# Editing a nanobody against a bacterial cupin

The target is a bacterial cupin.

Target sequence: MEIEVRKPTPEELEKLNIKSWPIWEKEESSFDWYYDEQETCYFLEGEVEVELPDGRRIKVEKGDLAVFPQGLKCKWNIKKAVRKHYNFG

Starting nanobody, numbered sequentially along the chain: EVQLQESGGGLVQAGGSLRLSCAASGSTISTYDMGWYRQAPGKQREVVAVIFSKGSTYYVDSVKGRFTISRDNAKNTVYLQMNSLKPEDTAVYYCNVNGYGPNRLNEWGKGTLVTVSS

Structure prediction before any mutation:
């Protein structure tokens, strides 16, 4: 299971209709998470370090599009308060 | 299950004000994030304002300083105060309730039309 992280083009954001997705925010914190569905996120603000079960750490920050696959277990370490558009499925 | 009903839309002159209301039923909204979205003719629906369960707010840049989102948890209602309205604010305005996490919620109202004339 791999987390995809990239800087999307404006055209990609438009095709995904990001602006119509709900927004989530969370302060600096750490918590375990399990994805029962795939989540696609576009980060408006913040920085998180996502720790995978195998010990890898993936950084996601402002301007990133991130895809978390269904079935992923991870730990979120929010370093700067996050605000992101999100969509499941 | 939550049902959302918007009200308060109408025709208003540029520079005017309207207050939209969104009454929720079926469950309390106090632990959920609530938002207003709008869809102009020929455009995709887009976020306007969000009030998070903890009370913080988000606004799209084009409405900052003019629009205010608020909630009254006792009345299970969210509001959008729209001031200094412009013709480009013309749209159908939709209320949304959403919850992030294992018990996800994402419900929409039927919308209320706001028309701003020049």
């Amino acid at each position: 299971m791999e987390i995809e992280v990239r800087k999307p083009t404006p055209e990609e954001l438009e095709k995904l209709n990001i602006k119509s997705w709900p927004i989530w925010e969370k302060e600096e914190s750490s918590f375990d998470w399990y994805y029962d569905e795939q989540e696609t996120c576009y980060f408006l603000e913040g920085e998180v370090e996502v720790e995978l079960p195998d010990g890898r750490r993936i950084k996601v920050e402002k301007g990133d599009l991130a895809v978390f696959p269904q079935g992923l277990k991870c730990k979120w370490n929010i370093k700067k308060a996050v605000r992101k558009h999100y969509n499941f499925g | 299950e939550v049902q959302l009903q918007e009200s308060g839309g109408g025709l208003v002159q540029a520079g005017g004000s309207l207050r939209l209301s969104c009454a929720a039923s079926g469950s309390t909204i106090s632990t959920y994030d609530m938002g207003w979205y709008r869809q102009a003719p020929g455009k995709q629906r887009e976020v306007v304002a969000v009030i998070f369960s903890k009370g913080s707010t988000y606004y799209v840049d084009s409405v900052k300083g003019r629009f205010t989102i608020s909630r009254d948890n006792a009345k299970n209602t969210v509001y959008l105060q729209m001031n200094s309205l412009k013709p480009e604010d013309t749209a159908v305005y939709y209320c949304n309730v959403n919850g992030y996490g294992p018990n996800r919620l994402n419900e929409w109202g039927k919308g209320t039309l706001v028309t701003v004339s020049s």

All structures and binding outcomes here are computed predictions, not measurements.

## CDR3 and the surface from Pro22 to Phe88

The first mutant combines N98S, G101S and R104I in the binder's CDR3. In the starting design, Asn98 rests against target Pro22 and hydrogen-bonds to Tyr86, while Gly101 grazes Trp33. Arg104 forms salt bridges with target Asp36 and Glu37 and lies against Phe88. With these three edits, predicted binding goes up.

Ser98 keeps both interactions, Ser101 has no persistent partner, and Ile104 retains only Phe88. The backbone of binder Gly99 gains a hydrogen bond to target Tyr86, and framework Tyr37 reaches target Trp21, although binder Tyr100 leaves target Lys84. No single edit can be credited. All three are carried forward, making this mutant the parent, the best design so far, on which the next edit is made.

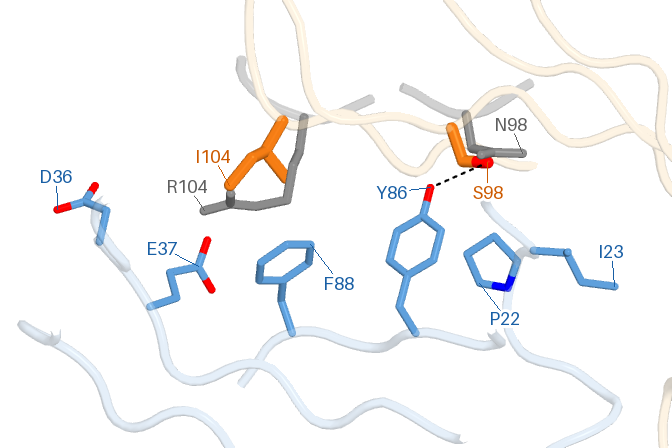
N98S and R104I near target Pro22, Asp36, Glu37, Tyr86 and Phe88, with old side chains in gray, new ones in orange and target residues in blue. Dashes in these pictures mark polar contacts in a single prediction; the discussion ignores those that don't recur across predictions.

The next edit, G99S, replaces the glycine whose backbone bonds to target Tyr86. Relative to the parent, modelled binding improves.

Ser99 only brushes Tyr86, and Ser98 loses its hydrogen bond to that residue. Elsewhere, binder Thr57 gains a backbone hydrogen bond to target Arg83, and Tyr100 returns to Lys84. Serine allows fewer backbone conformations than glycine, so the benefit may come from how the loop sits. G99S joins the parent.

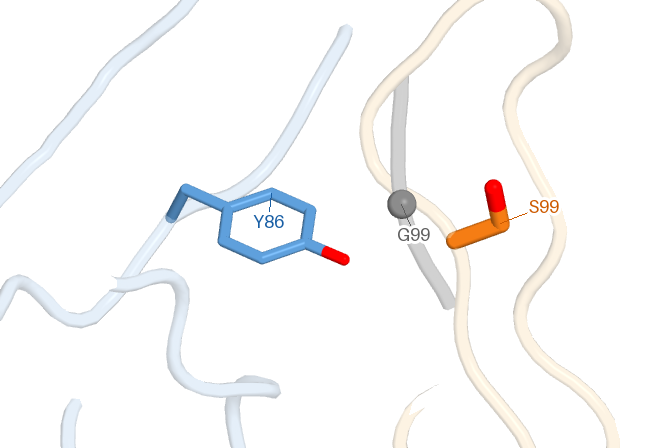
G99S beside target Tyr86.

S98N restores the original asparagine where the parent's serine touches target Pro22. Once this edit is in the sequence, affinity is expected to be lower.

Asn98 keeps Pro22 and recovers the hydrogen bond to Tyr86, but binder Asn106 loses its own contact with Pro22. The larger side chain may crowd this spot, and an added hydrogen bond need not be a net gain, since both partners must first give up water. Ser98 stays.

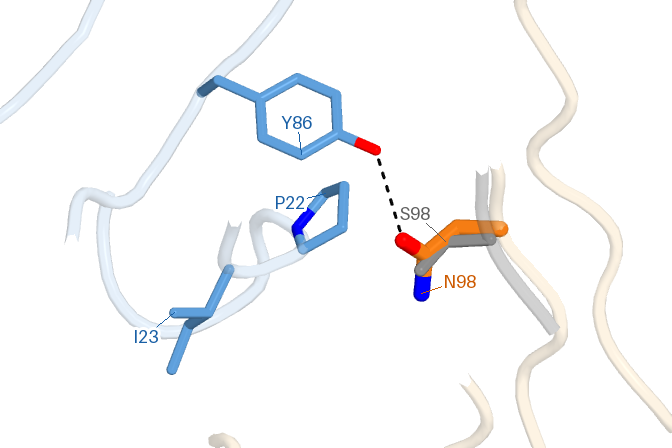
S98N with target Pro22, Ile23 and Tyr86.

I104R is another reversion, replacing an isoleucine whose only partner is target Phe88. In silico, this mutant's affinity improves over the parent's.

Arg104 re-forms the salt bridges to Asp36 and Glu37 while still touching Phe88. Arginine seems well suited here because its hydrocarbon stem can lie on a ring while its charged tip reaches an acidic loop. The first mutant therefore probably gained in spite of R104I. Arg104 is carried forward.

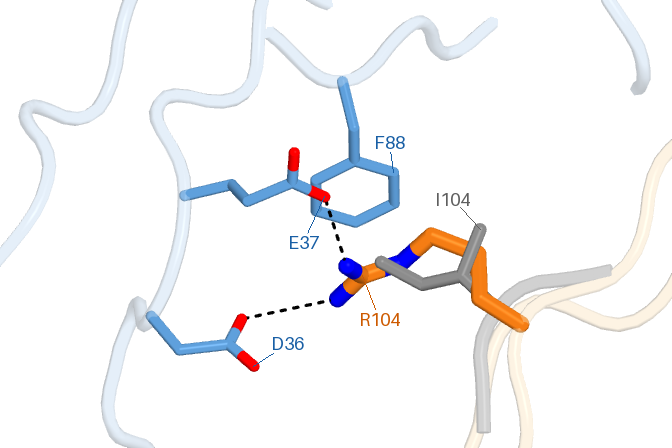
I104R with target Asp36, Glu37 and Phe88.

S98D puts a carboxylate in place of the serine beside target Pro22. Carrying it, the binder is predicted to bind far worse than the parent.

Like asparagine, Asp98 touches Pro22, bonds to Tyr86 and costs Asn106 its contact with Pro22. The framework also suffers, as Tyr37 loses target Trp21 and Val47 loses His85. Aspartate is about the size of asparagine, so the larger loss plausibly reflects the added cost of partly burying a charge. The parent keeps its serine.

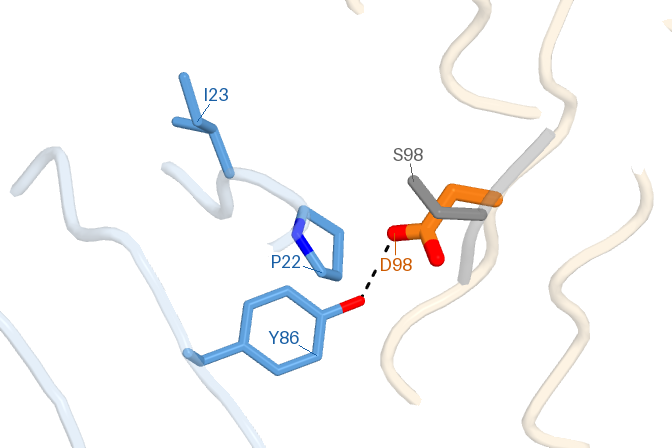
S98D with target Pro22, Ile23 and Tyr86.

## CDR2 and the borders of CDR3

The next mutant combines F52K, S98N and R104K. In CDR2, Phe52 covers Ile23, Trp24 and Glu25 on a target strand. Ser98 touches Pro22, and Arg104 engages Asp36, Glu37 and Phe88. Computationally, the mutant compares very unfavorably with the parent.

Lys104 preserves the salt bridges and the Phe88 contact, and Asn98 again bonds to Tyr86. Lys52 trades the ring's broad contact for a hydrogen bond to the Ile23 backbone. Its CDR2 neighbors Lys54, Ser56 and Thr57 lose their links to target Glu27, Glu25 and Arg83, respectively. This pattern casts suspicion on F52K, but S98N is already unfavorable alone, and the blame cannot be divided. None of the edits is kept.

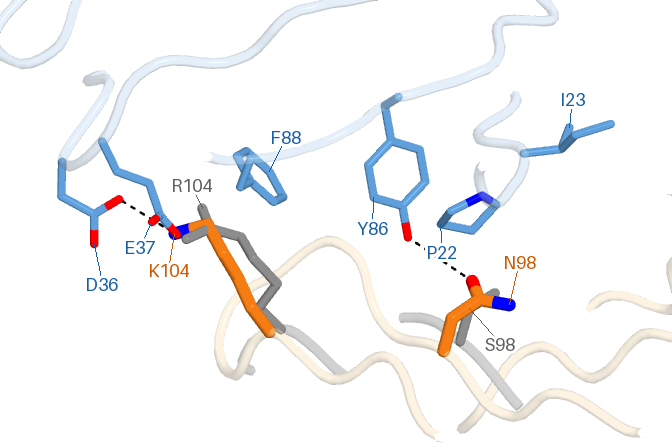
R104K and S98N with target Pro22, Asp36, Glu37, Tyr86 and Phe88.

N106Y enlarges the CDR3 asparagine that shares target Pro22 with Ser98. With this edit, predicted binding goes down.

Tyr106 still touches Pro22 and adds a hydrogen bond to the backbone of target Ser20. However, Ser98 loses Pro22, Tyr37 loses Trp21 and Val47 loses His85. The bulky ring appears to make its own contacts at its neighbors' expense, and Asn106 is retained.

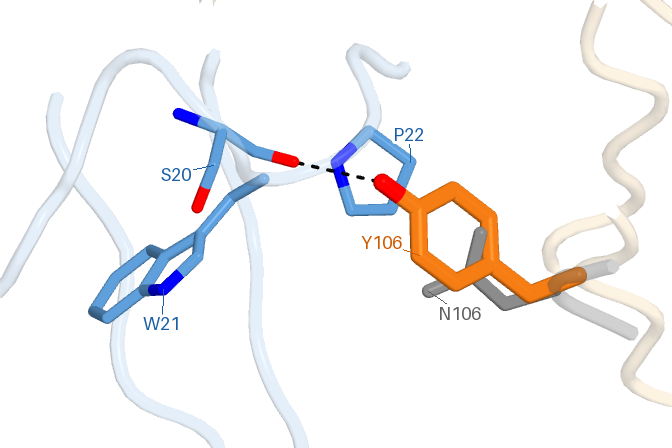
N106Y with target Ser20, Trp21 and Pro22.

F52K now appears alone, replacing the ring that spans target Ile23, Trp24 and Glu25. Relative to the parent, modelled binding deteriorates sharply.

Lys52 again bonds only to the Ile23 backbone. Binder Val50 picks up contact with Ile23, but the Lys54 salt bridge, the Thr57 hydrogen bond and the Tyr37 contact with Trp21 all disappear. This edit is thus enough for a large predicted loss, probably because a flexible, charged chain cannot replace a flat, nonpolar face on the strand. It is discarded.

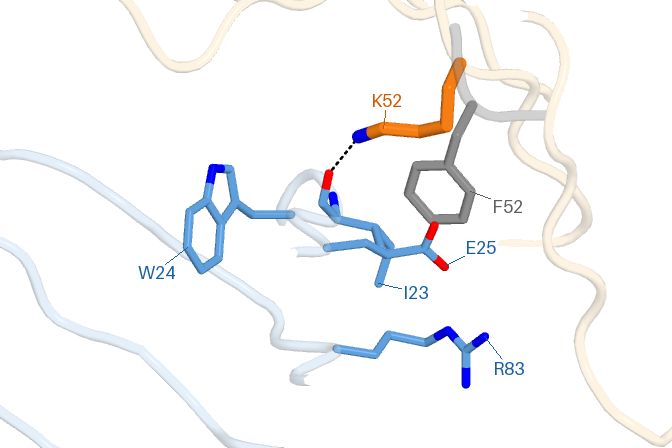
F52K with target Ile23, Trp24, Glu25 and Arg83.

F52L, K54L and Y100W come together next. Phe52 lies over the same strand, and Lys54 pairs with target Glu27. In CDR3, Tyr100 nestles among target Trp24, Trp33, Tyr86 and Phe88, and both touches and hydrogen-bonds to Glu39 and Lys84. Once these edits are in the sequence, expected affinity is much lower.

Leu52 reaches only Glu25, Leu54 finds no lasting partner, and Thr57 again loses Arg83. Trp100 keeps the tyrosine's neighbors, adds Phe31 and a backbone bond to Tyr86, and gives up the hydrogen bond to Lys84. The thinned CDR2 contacts are the likelier cause, though this mutant isolates nothing. The parent is unchanged.

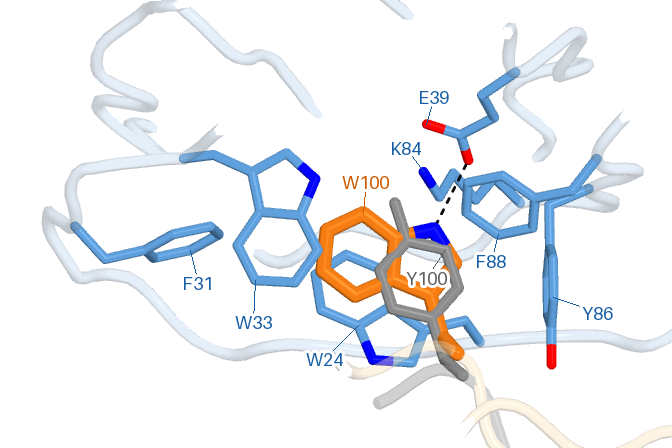
Y100W among target Trp24, Phe31, Trp33, Glu39, Lys84, Tyr86 and Phe88.

F52Y adds a hydroxyl to the ring lying on target Ile23, Trp24 and Glu25. In silico, affinity falls far below the parent's.

Tyr52 touches the same residues, and the only loss is the Thr57 backbone bond to Arg83. The contacts do not fully explain so large a drop. That bond vanishes in every mutant that replaces Phe52, which suggests that the exact fit of this ring helps seat CDR2. Phe52 stays.

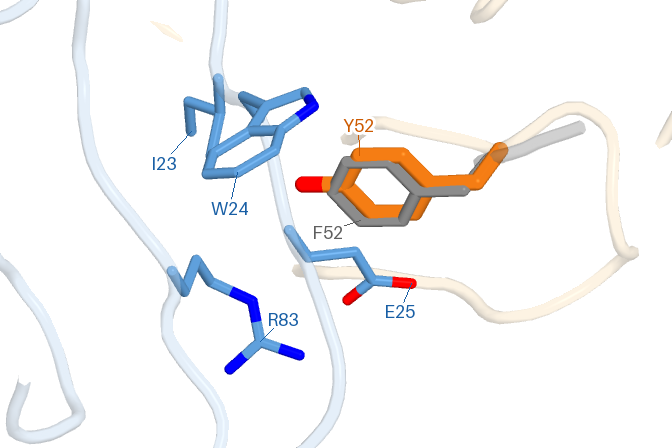
F52Y with target Ile23, Trp24, Glu25 and Arg83.

N106V swaps the amide against target Pro22 for a small, branched hydrocarbon. Carrying it, the binder is predicted to bind much like the parent.

Val106 makes only glancing contact with Pro22, and the surrounding interactions hold. Taken with N106Y, this suggests that leaving room for neighbors matters more here than the asparagine's own contact. The edit is not adopted.

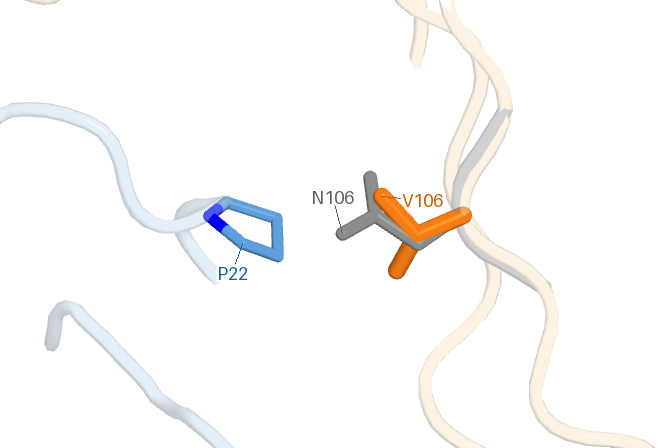
N106V beside target Pro22.

## CDR3 at the aromatic pocket and acidic loop

Y100R replaces the tyrosine that sits among target Trp24, Trp33, Tyr86 and Phe88 and bonds to Glu39 and Lys84. Computationally, the mutant binds comparably to the parent.

Arg100 keeps those aromatic neighbors, forms a salt bridge with Glu39 and gains a backbone hydrogen bond to Tyr86. Its flat, positive guanidinium group is compatible with aromatic rings, but it also lies near the positive Lys84. Attraction and repulsion may roughly cancel. Tyr100 remains.

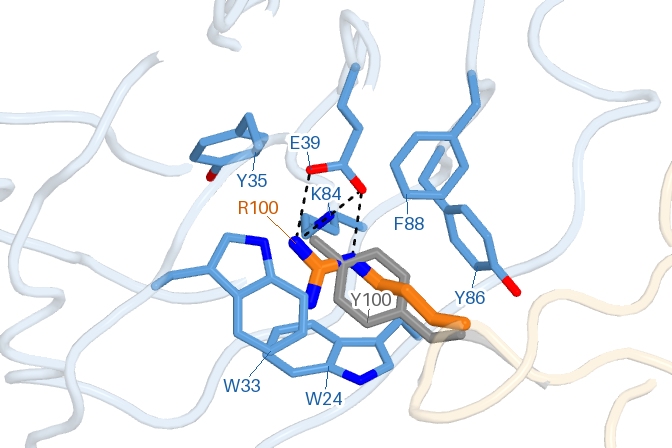
Y100R among target Trp24, Trp33, Glu39, Lys84, Tyr86 and Phe88.

R104L replaces the arginine that engages target Asp36, Glu37 and Phe88. With this edit, predicted binding goes down.

Leu104 holds only Phe88, just as isoleucine did. The agreement between these nonpolar residues supports the inference that the salt bridges supply arginine's advantage. The edit is dropped.

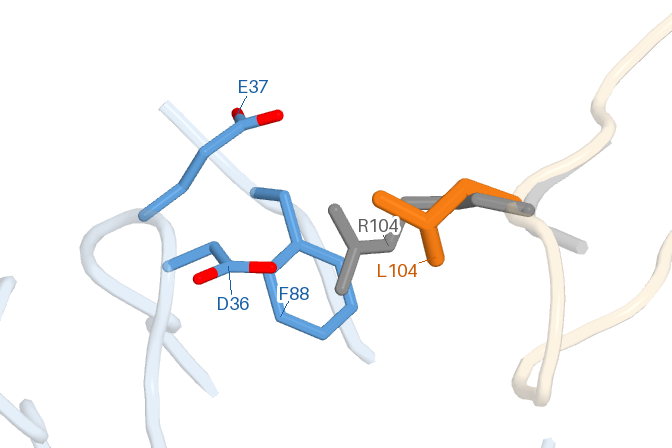
R104L with target Asp36, Glu37 and Phe88.

Y100W, now alone, enlarges the ring that occupies the target's aromatic pocket and bonds to Glu39 and Lys84. Relative to the parent, modelled binding is essentially unchanged.

Trp100 extends to target Phe31 and Trp76 and keeps the hydrogen bond to Glu39, but loses the one to Lys84. The extra surface may simply offset that loss. This result also points to F52L, K54L or both as the source of the earlier triple mutant's decline. The parent keeps Tyr100.

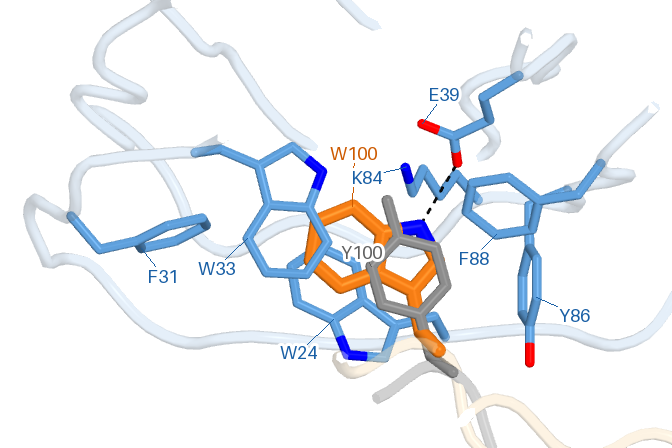
Y100W among target Trp24, Phe31, Trp33, Glu39, Lys84, Tyr86 and Phe88.

S99E lengthens and charges the serine that brushes target Tyr86. Once it is in the sequence, expected affinity is about the same.

Glu99 likewise only skims Tyr86, and Ser98 loses contact with Pro22 at no apparent cost. That such different side chains fare alike fits the idea that position 99 acts mainly through its backbone. Ser99 is retained.

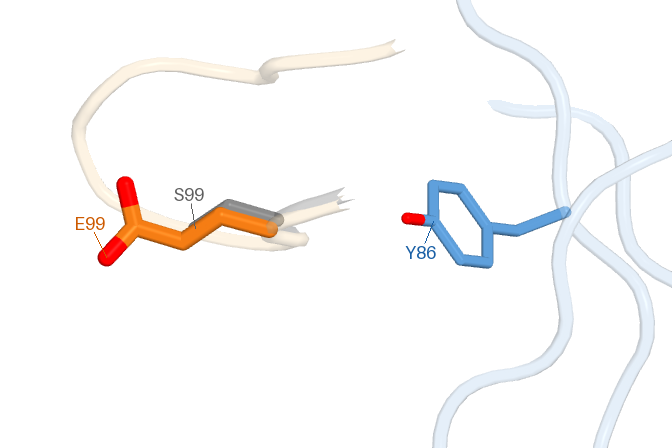
S99E beside target Tyr86.

R104D reverses the charge of the residue that pairs with target Asp36 and Glu37 and rests on Phe88. In silico, affinity declines relative to the parent.

Asp104 still touches Phe88, but forms no salt bridges and brings a negative charge close to Glu37. As with isoleucine and leucine, the missing ion pairs are the likely cause, with repulsion a possible addition. Arg104 stays.

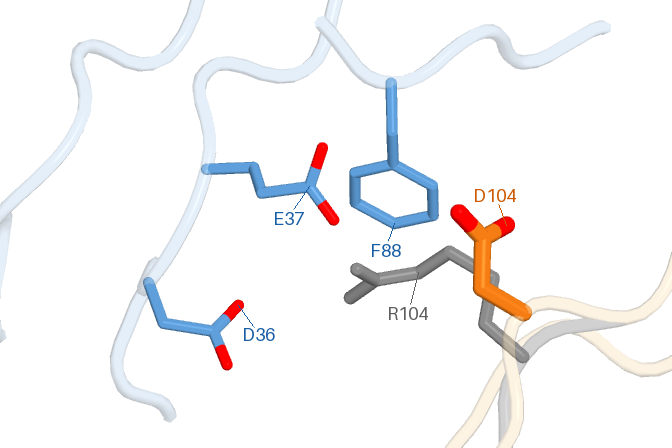
R104D with target Asp36, Glu37 and Phe88.

## The assembled interface

The best design overall is the parent obtained when I104R restored the arginine. It differs from the start by N98S, G99S and G101S, and is predicted to bind far better, with a confidently modelled interface. Ser101 touches target Trp33 in this complex, but its contribution is never isolated.

Final sequence: EVQLQESGGGLVQAGGSLRLSCAASGSTISTYDMGWYRQAPGKQREVVAVIFSKGSTYYVDSVKGRFTISRDNAKNTVYLQMNSLKPEDTAVYYCNVSSYSPNRLNEWGKGTLVTVSS

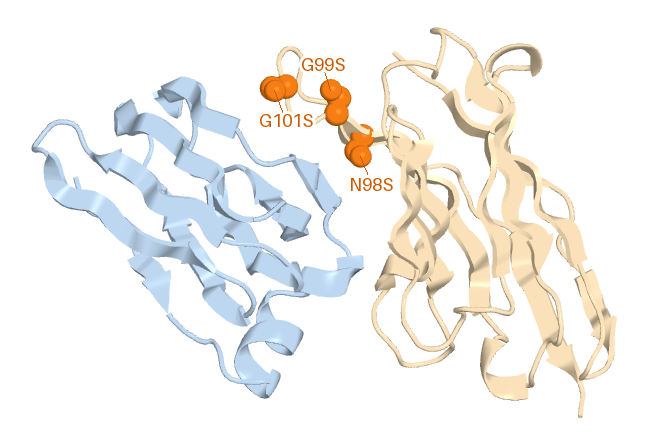
The whole final complex, with the target in pale blue, the binder in pale orange and side chains that differ from the start as orange spheres.

## What this target wants from a binder

In CDR2, the predictions strongly favor phenylalanine at position 52, lying across target Ile23 to Glu25. Even tyrosine is a poor substitute. Around it, Lys54, Ser56 and Thr57 make polar links to target Glu27, Glu25 and Arg83. Binder Tyr58 and the framework residues Tyr37, Gln44 and Val47 extend the interface, though none of these supporting positions is edited alone.

In CDR3, the predictions favor arginine at 104, where it meets both the acidic loop and Phe88. Lysine makes similar contacts, but is seen only in a combined mutant. Position 100 accepts tyrosine, tryptophan or arginine, all large side chains with a flat group and a polar partner for target Glu39. Small, neutral serine is preferred at 98, a compact residue suits 106, and serine does better than glycine at 99, where glutamate is also tolerated.

The predictions argue against replacing Phe52, putting asparagine or especially aspartate at 98, crowding target Pro22 with a ring at 106, and removing the positive charge at 104. On this surface, a new hydrogen bond is no assurance of better predicted binding when neighboring contacts are lost along the way.